Target, DNA-directed RNA polymerase subunit Rpo4 from Candidatus Pacearchaeota (possibly one domain of it): MIKSKEPITLAEVRDICKDKEENEKAKQILSYAKQFSKLKTEDALKLKKELQELGIAKLRALHIVKIIDVMPEDADDVRKIFVDDISLNQDEISKILETVKKYNE

Starting binder, a 116-residue nanobody (VHH): EVQLQASGGGLVQAGGSLRLSCAASRSLLSFYVMGWYRQAPGKQRELVASIMVGGGTNYPDSVKGRFAISRDNAENTVYLQMNSLKPEDTAVYYCNTVDYNLIAFWGQGTQVTVSS

Here is the predicted structure of the unmutated complex.
């Protein structure tokens, strides 16, 4: 089902935009996406689906995009992503990390 | 709130042309990129054309040279000119825009069917 509005990952931004851009804000977005995206777009979208399927009610679409863009390696990485936002318990953090590790090397 | 209205789909013979339109309810200058995607039954949605706010365009190899994205900022409308159509181009075509907060807004799809 296509939602009318959704956040996108940095991998998606990188692949949408290829050529030179003269608009200053758009240039900054493109440079950031190229520098910091970590996955092929296909893998980022697969990971998005798997994170959604974990059924963690606290995770909203923007949180899932942050996880994909950061690719956290340990519990501290996960907690840093969501500081001042949501609080995840240890089971939730472990499920996220197990899922993310499938897409590491 | 952003609304996008895609139109221009239809049935066309192989080798033919179609022009899709996507009218936005807001200035196109408020988005950093606008794009056209397609999805055939049983396949993942794929990008077929994008245009940056500064005018730069991008196409996958499967449509390069046959499809052209353009826009009219005065009319808040994005276009996709599709030439030399093949049966493999049969899909529902969607337009989207992405704002500076990296939020994508999607229009309803328009069906393109290319017959042999």
């Amino acid at each position: 089902m296509i939602k009318s509005k959704e956040p996108i990952t940095l991998a998606e931004v990188r692949d949408i935009c290829k050529d030179k851009e003269e608009n200053e804000k758009a240039k900054q977005i493109l440079s950031y996406a190229k520098q910091f995206s970590k996955l092929k777009t296909e893998d980022a979208l697969k990971l998005k689906k798997e994170l959604q399927e974990l059924g963690i009610a606290k995770l909203r679409a923007l949180h899932i995009v942050k996880i994909i863009d950061v690719m956290p390696e340990d519990a501290d990485d996960v907690r840093k992503i969501f500081v001042d936002d949501i609080s995840l318990n240890q089971d939730e953090i472990s499920k996220i990390l197990e899922t993310v590790k499938k897409y590491n090397e | 709130e952003v609304q996008l209205q895609a139109s221009g789909g239809g049935l066309v013979q192989a080798g033919g042309s179609l022009r899709l339109s996507c009218a936005a309810s807001r200035s196109l200058l408020s988005f950093y990129v606008m794009g056209w995607y397609r999805q055939a039954p049983g396949k993942q949605r794929e990008l077929v054309a994008s245009i940056m706010v500064g005018g730069g365009t991008n196409y996958p190899d499967s449509v390069k040279g046959r499809f052209a994205i353009s826009r009219d900022n005065a009319e808040n409308t994005v276009y996709l000119q599709m030439n030399s159509l093949k049966p493999e181009d049969t899909a529902v075509y969607y337009c989207n825009t992405v704002d500076y907060n990296l939020i994508a807004f999607w229009g309803q799809g328009t069906q393109v069917t290319v017959s042999s």

The site lies toward the target's N terminus. It comprises an extended segment from Ser4 to Ile8, a helical surface bearing Val13, Ile16, Ala26, Ile29 and Leu30, and a largely charged loop from Cys17 to Asn23. In the starting design, the binder's CDR3 pairs backbone to backbone with the extended segment, CDR1 rests on the helices, and CDR2 reaches the loop.

Structures and outcomes throughout come from computation, with no affinity measured. Residues are numbered sequentially along each chain, not by an antibody scheme. Each mutant is made from, and compared with, the running best, initially the starting design.

For mutant G54R, the predicted verdict is a loss. In the running best, Gly54 of CDR2 hydrogen-bonds through its backbone to the target's Glu21. Arginine might seem suited to this acidic loop, but the mutant yields no reliable pose. The turn may need glycine's small size or backbone freedom, and Gly54 stays.

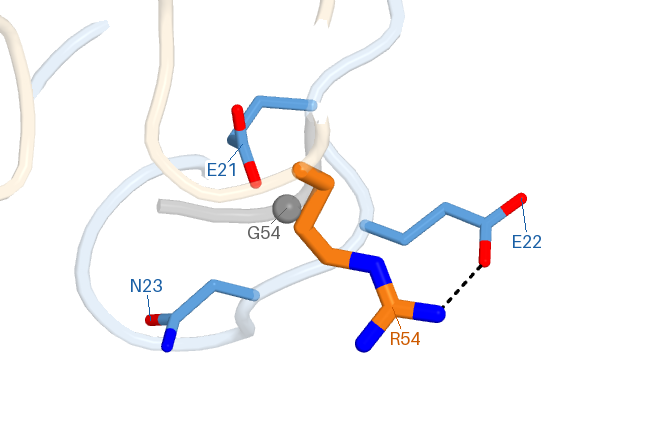
G54R near target Glu21, Glu22 and Asn23, with the old side chain in gray, the new one in orange and target residues in blue. Each close-up shows one of several predicted models, with close polar atoms joined by dashes; the text follows the consensus of the predictions, so the two can differ.

Our model suggests that V33A enhances recognition of the target. Val33 of CDR1 lies against the target's Ile16 and Cys17, whereas alanine only grazes Ile16, and the binder's Met52 also loses contact with target Leu30. These losses do not explain the gain, though removing a branched side chain may relieve crowding. V33A enters the running best.

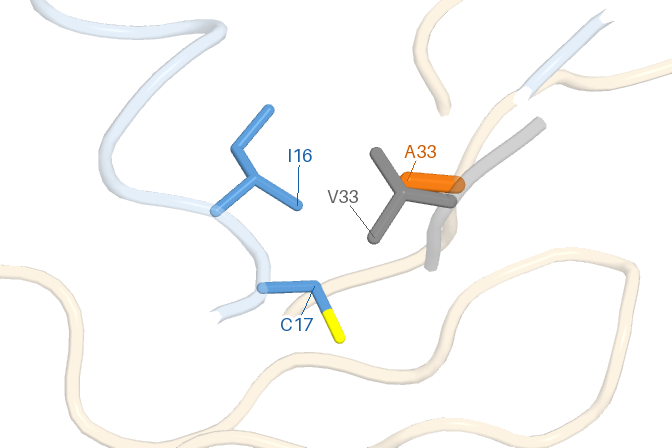
V33A beside target Ile16 and Cys17.

The predicted binding verdict for M52H is much worsened. Met52 of CDR2 nestles against the target's Ile16, Cys17 and Glu21, and with histidine the complex cannot be modelled with confidence. A rigid, polar ring is probably a poor replacement for a flexible, nonpolar chain that can adapt to this surface. Methionine is retained.

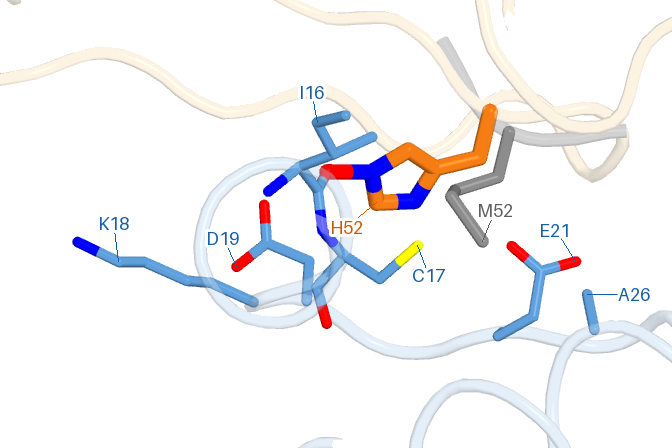
M52H with target Ile16, Cys17, Lys18, Asp19, Glu21 and Ala26.

Against the running best, S50Y/Y100F is predicted to leave binding about unchanged. Tyr50 in CDR2 still touches the target's Ile16 but lacks serine's hydrogen bond to that residue's backbone, which the binder's Asn58 now supplies. Phe100 in CDR3 keeps the contacts with target Lys25 and Ile29 and adds Ala26. Elsewhere, the binder's Met52 and Trp106 lose their packing against target Glu21 and Glu6, respectively. The gains and losses may offset each other, and neither substitution is kept.

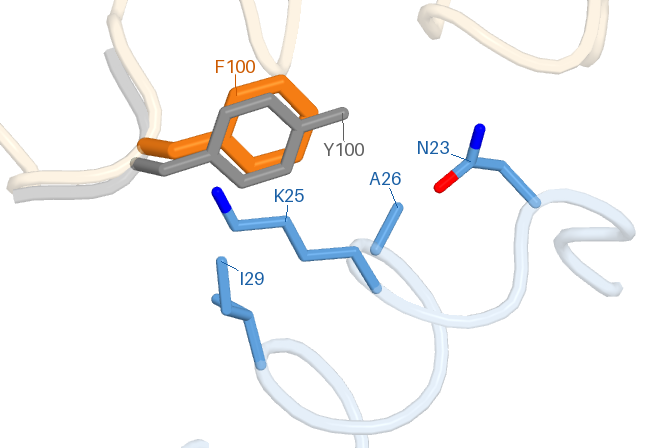
Y100F with target Asn23, Lys25, Ala26 and Ile29.

For A104H, the computed verdict is a large loss. Ala104 of CDR3 forms a backbone-to-backbone hydrogen bond with the target's Glu6, and the histidine mutant has no dependable pose. Histidine has the same backbone groups to offer, so the likely difficulty is fitting its ring where the two chains pair. Ala104 stays.

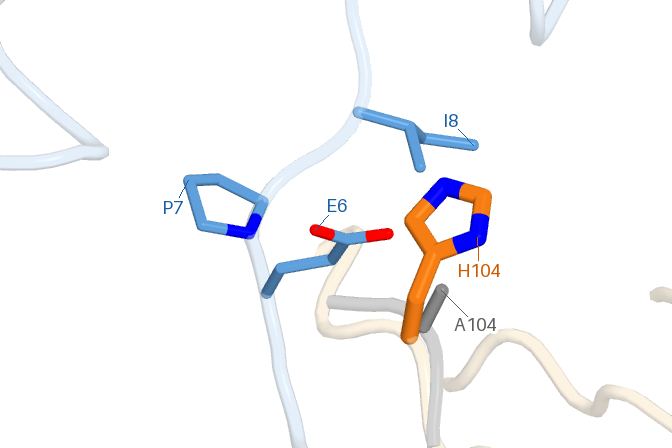
A104H, laid onto the earlier design's pose, with target Glu6, Pro7 and Ile8.

Our model suggests that V53I/G55P severely hinders recognition of the target. In CDR2, Val53 leans on the target's Asn23 and Gly55 lightly brushes Glu21, while the mutant's placement is too uncertain to assign contacts. Proline restricts the backbone and removes its amide hydrogen, which could disrupt this turn, but its effect cannot be separated from that of the larger isoleucine. Both are discarded.

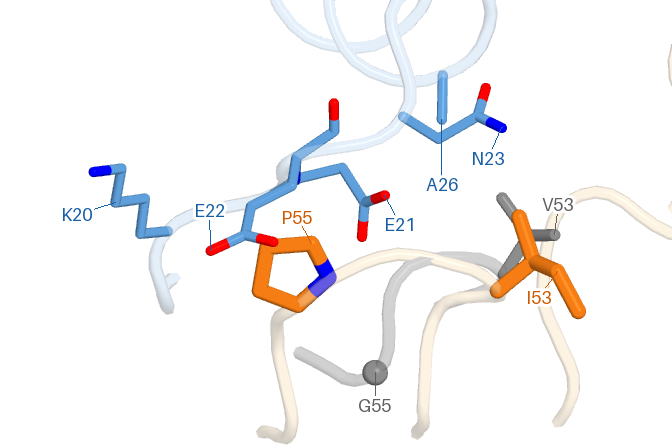
V53I/G55P, laid onto the earlier design's pose, with target Lys20, Glu21, Glu22, Asn23 and Ala26.

With G56V in the binder, predicted binding is worsened. Gly56 of CDR2 makes only glancing contact with the target's Glu21, and valine adds an equally faint one with Lys20. The nonpolar side chain finds little to bury against these charged residues and may constrain a turn that favors glycine. The running best is unchanged.

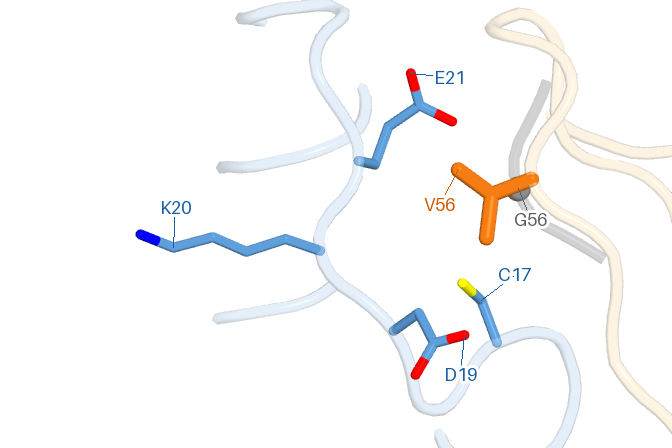
G56V with target Cys17, Asp19, Lys20 and Glu21.

Against the running best, I103F/F105Y is predicted to make a better binder. In CDR3, Ile103 touches the target's Lys5 and Pro7, and phenylalanine covers Glu6 as well. Position 105 lies against target Lys5 with either ring, and the binder's Ala33 settles more firmly on target Ile16. A broad aromatic face at 103 plausibly suits the proline ring and the aliphatic parts of its neighbors, although this mutant alone cannot apportion the gain. Both substitutions are carried forward.

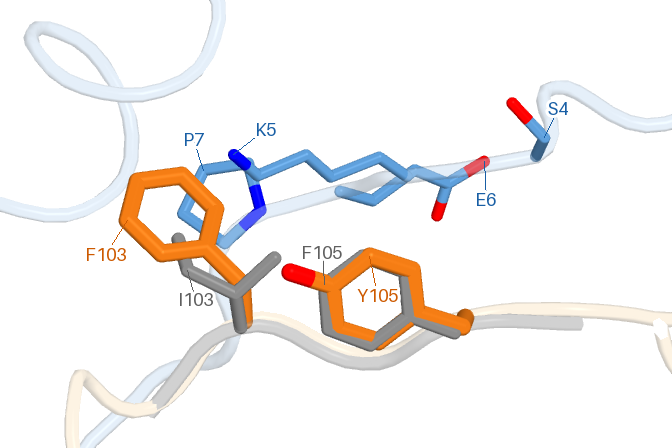
I103F/F105Y along target Ser4, Lys5, Glu6 and Pro7.

For G54S, the predicted verdict is a loss. Serine hydrogen-bonds to the target's Glu21 in place of the bond made by glycine's backbone, while the binder's Ala33 loses its packing against target Ile16. Since a small side chain is unfavorable here, as the long arginine is, the turn probably depends on glycine itself. Gly54 is kept.

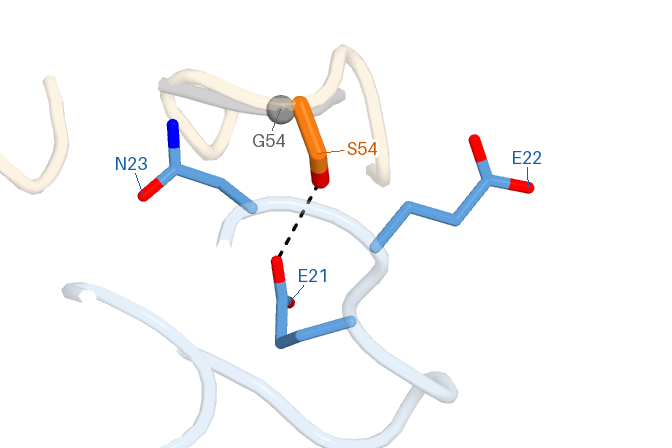
G54S near target Glu21, Glu22 and Asn23.

Our model suggests that A104L strongly hinders recognition of the target. The backbone bond from Ala104 to the target's Glu6 disappears, leucine finds no stable partner, and the pose shifts. The binder's Ala33 and Met52 lose target Ile16, and its Trp106 no longer rests on Glu6. Nonpolar leucine thus fares as poorly as polar histidine, which points to bulk as the problem. Alanine remains.

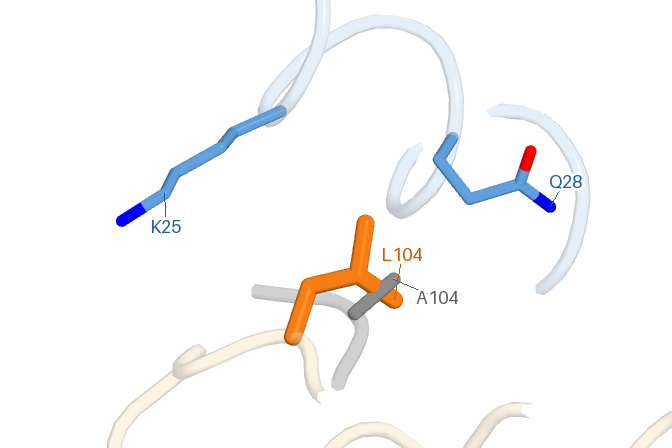
A104L, with the old binder laid onto the new pose, and target Lys25 and Gln28.

The computed binding verdict for G54N/T57I is much worsened. Gly54 bonds to the target's Glu21, while Thr57, also in CDR2, pairs with the backbone of target Lys18 and Asp19 and makes a further hydrogen bond to Asp19. No credible pose emerges for the mutant. It both replaces a sensitive glycine and removes threonine's hydroxyl, so either substitution could contribute, and neither is kept.

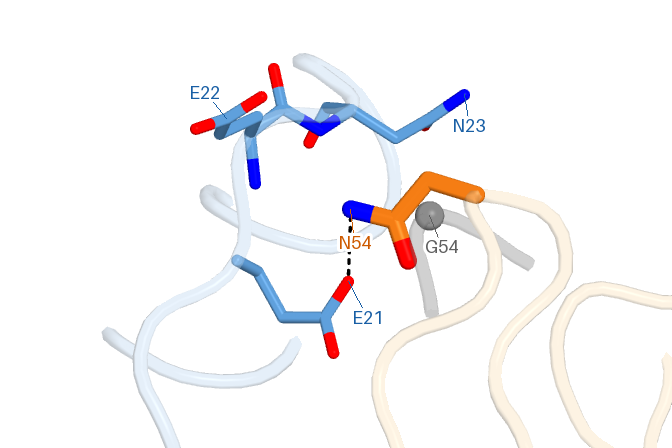
G54N near target Glu21, Glu22 and Asn23.

Against the running best, Y32L is predicted to make a far better binder. Tyr32 of CDR1 spans the target's Val13, Ile16, Ala26 and Ile29, whereas leucine touches only Ala26 and Ile29. The binder's Thr57 also gains a backbone hydrogen bond to target Asp19. The contacts alone hardly account for so large a gain, but a smaller, wholly nonpolar side chain may fit the helical patch better and let CDR2 seat more closely. Y32L joins the running best.

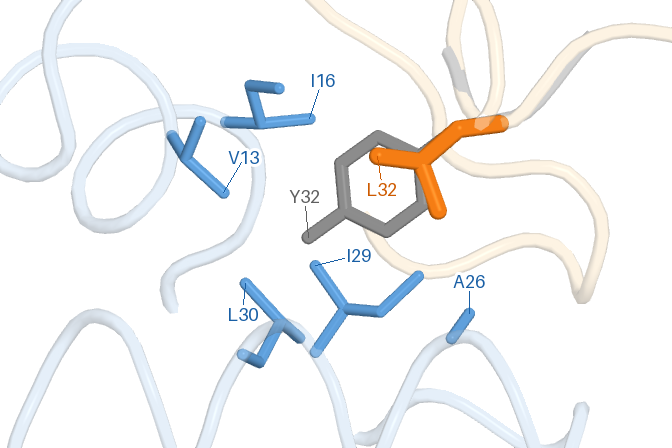
Y32L with target Val13, Ile16, Ala26, Ile29 and Leu30.

For Y105F, the predicted verdict is neutral. Both rings lie against the target's Lys5, so the hydroxyl appears dispensable. Because this mutant reverses half of I103F/F105Y, it suggests that Phe103 supplied that pair's gain, although the comparison now includes Leu32. Tyr105 stays in the running best.

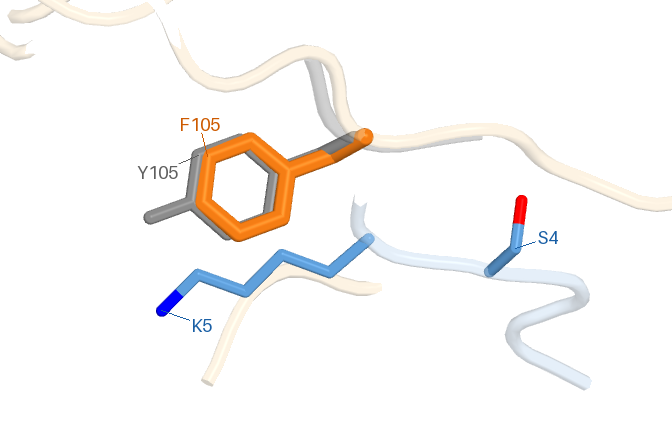
Y105F beside target Ser4 and Lys5.

Our model suggests that V98I has little effect on recognition of the target. Val98 of CDR3 meets the target's Ile8, and isoleucine keeps that contact while also reaching Ile16. There seems to be room for another methylene in this hydrophobic spot, but no clear reward for it. Valine is retained.

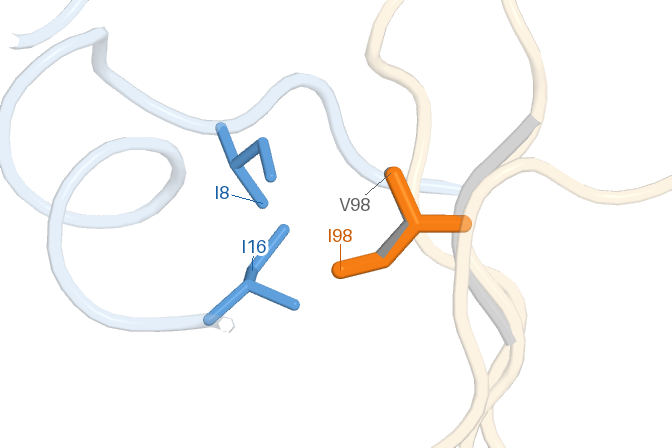
V98I with target Ile8 and Ile16.

With Y100F alone in the binder, predicted binding holds steady. Tyrosine and phenylalanine both rest on the target's Lys25 and Ile29. The hydrogen bond from Tyr100 to target Asn23 in the starting design is already absent from the running best, so the ring probably provides what matters here. The substitution is not adopted.

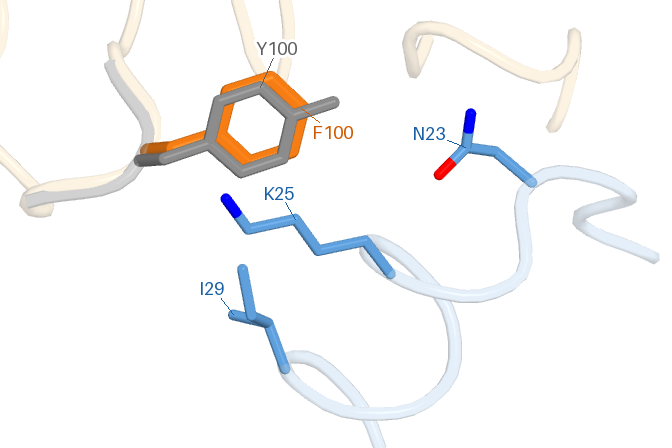
Y100F with target Asn23, Lys25 and Ile29.

Against the running best, G56S is predicted to make a poorer binder. Gly56 by now donates a backbone hydrogen bond to the target's Glu21. Serine also bonds to Glu21, but the binder's Gly55 loses its own bond to that residue, Thr57 loses its backbone pairing with target Lys18, and Met52 leaves target Ala26. Taken with G56V, this suggests that even a modest side chain disturbs the turn, whatever its polarity. Gly56 stays.

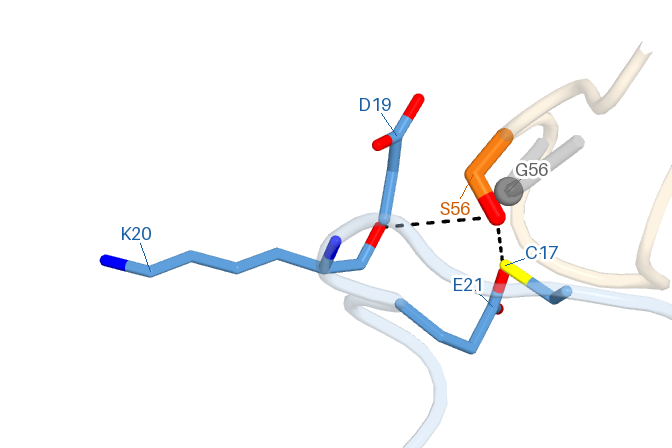
G56S with target Cys17, Asp19, Lys20 and Glu21.

For S50E/Y105L, the computed verdict is a large loss. Glu50 touches the target's Ile16 without serine's hydrogen bond to its backbone, while Leu105 keeps target Lys5 and adds Ile2. The binder's Val98 and Tyr100 pick up target Ile16 and Ala26, respectively, but Leu32 loses Ile29, Ala33 loses Ile16, and Met52 loses Ala26. A carboxylate beside the target's nonpolar Ile16 and acidic Asp15 could be costly, though this pair alone does not establish the cause. Neither substitution is kept.

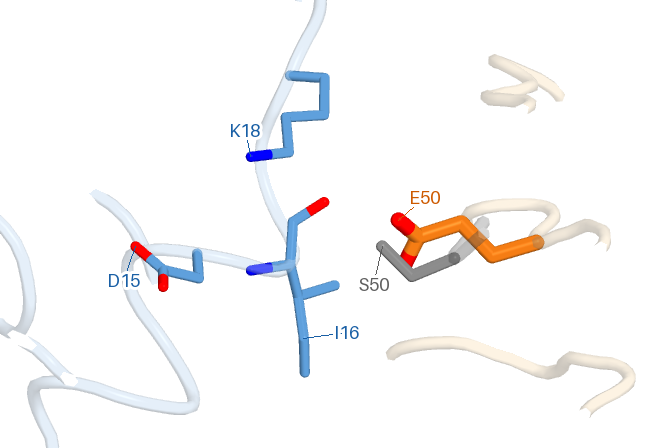
S50E with target Asp15, Ile16 and Lys18.

Our model suggests that Y105L on its own leaves recognition of the target about the same. Leucine lies against the target's Lys5 as tyrosine does, so an aromatic ring seems unnecessary. This implicates S50E in the preceding loss. Since the larger tyrosine was tolerated at position 50 alongside Y100F, charge is a likelier cause than size. The running best keeps Tyr105.

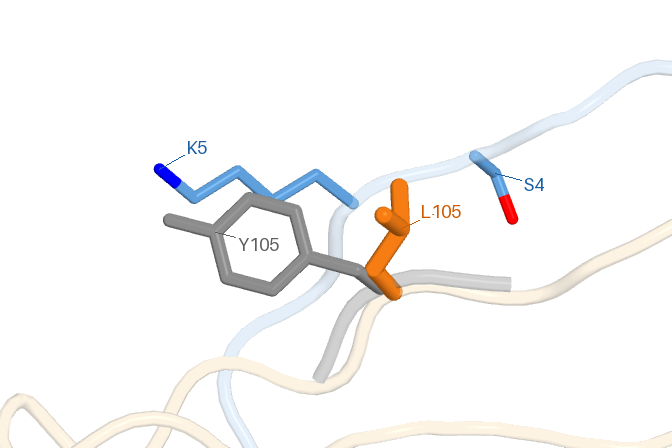
Y105L beside target Ser4 and Lys5.

The predicted binding verdict for S50H/G54Y is much worsened. His50 touches the target's Ile16 but lacks serine's bond to its backbone. Tyr54 contacts and hydrogen-bonds to target Asn23, giving up glycine's bond to Glu21. The binder's Leu32 trades target Ile29 for Cys17, Ala33 loses Ile16, and framework Arg45 loses its salt bridge to target Glu6. The result fits the other replacements of Gly54, but histidine's share is unknown, and both substitutions are dropped.

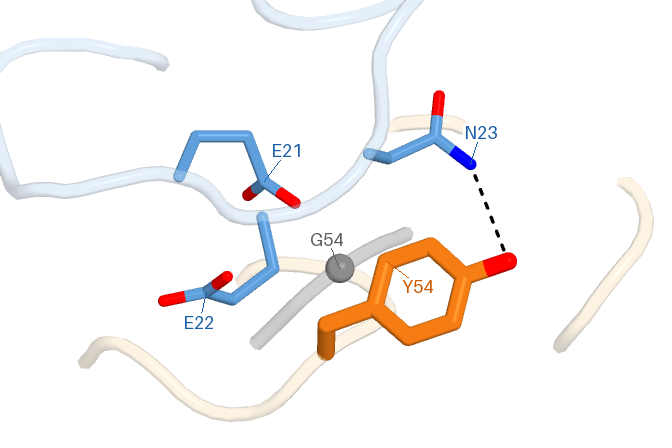
G54Y near target Glu21, Glu22 and Asn23.

The best design overall is Y32L/V33A/I103F/F105Y. It has a confidently modelled interface and is predicted to bind far better than the starting design.

Final binder: EVQLQASGGGLVQAGGSLRLSCAASRSLLSFLAMGWYRQAPGKQRELVASIMVGGGTNYPDSVKGRFAISRDNAENTVYLQMNSLKPEDTAVYYCNTVDYNLFAYWGQGTQVTVSS

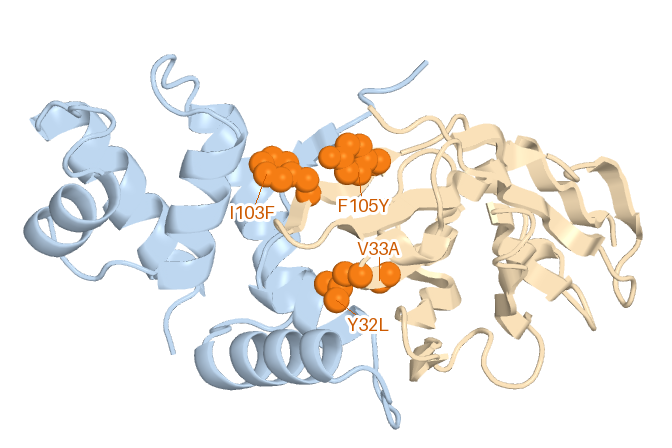
The whole final complex, with the target in pale blue, the binder in pale orange and the side chains that differ from the start as orange spheres.

The predictions favor a binder that follows the target's backbone in two places and fits compact, nonpolar side chains to the helices between them. Along the extended segment, the binder's Leu102, Ala104 and Trp106 pair with the backbone of target Ile8, Glu6 and Ser4, respectively, and Arg45 adds a salt bridge to Glu6. Position 104 should stay small, and phenylalanine appears preferable to isoleucine at 103. Position 105 accepts tyrosine, phenylalanine or leucine, 100 accepts tyrosine or phenylalanine, and 98 accepts valine or isoleucine.

On the helical surface, the predictions favor leucine at binder position 32 against target Ala26 and Ile29, alanine at 33 against target Ile16, and flexible methionine at 52. At the charged loop, they favor keeping the binder's Gly54, Gly55 and Gly56, whose backbones all bond to target Glu21 in the final model, and Thr57, which bonds to target Lys18 and Asp19. The evidence for Gly55 and Thr57 is less direct, since each was changed only in a pair. Serine at binder position 50 supplies a bond to the backbone of target Ile16.

The substitutions to avoid, on these predictions, are side chains at 54 or 56, bulk at 104, histidine at 52 and probably a negative charge at 50. Fit appears to matter more than added contact, since both favorable CDR1 substitutions make the side chain smaller.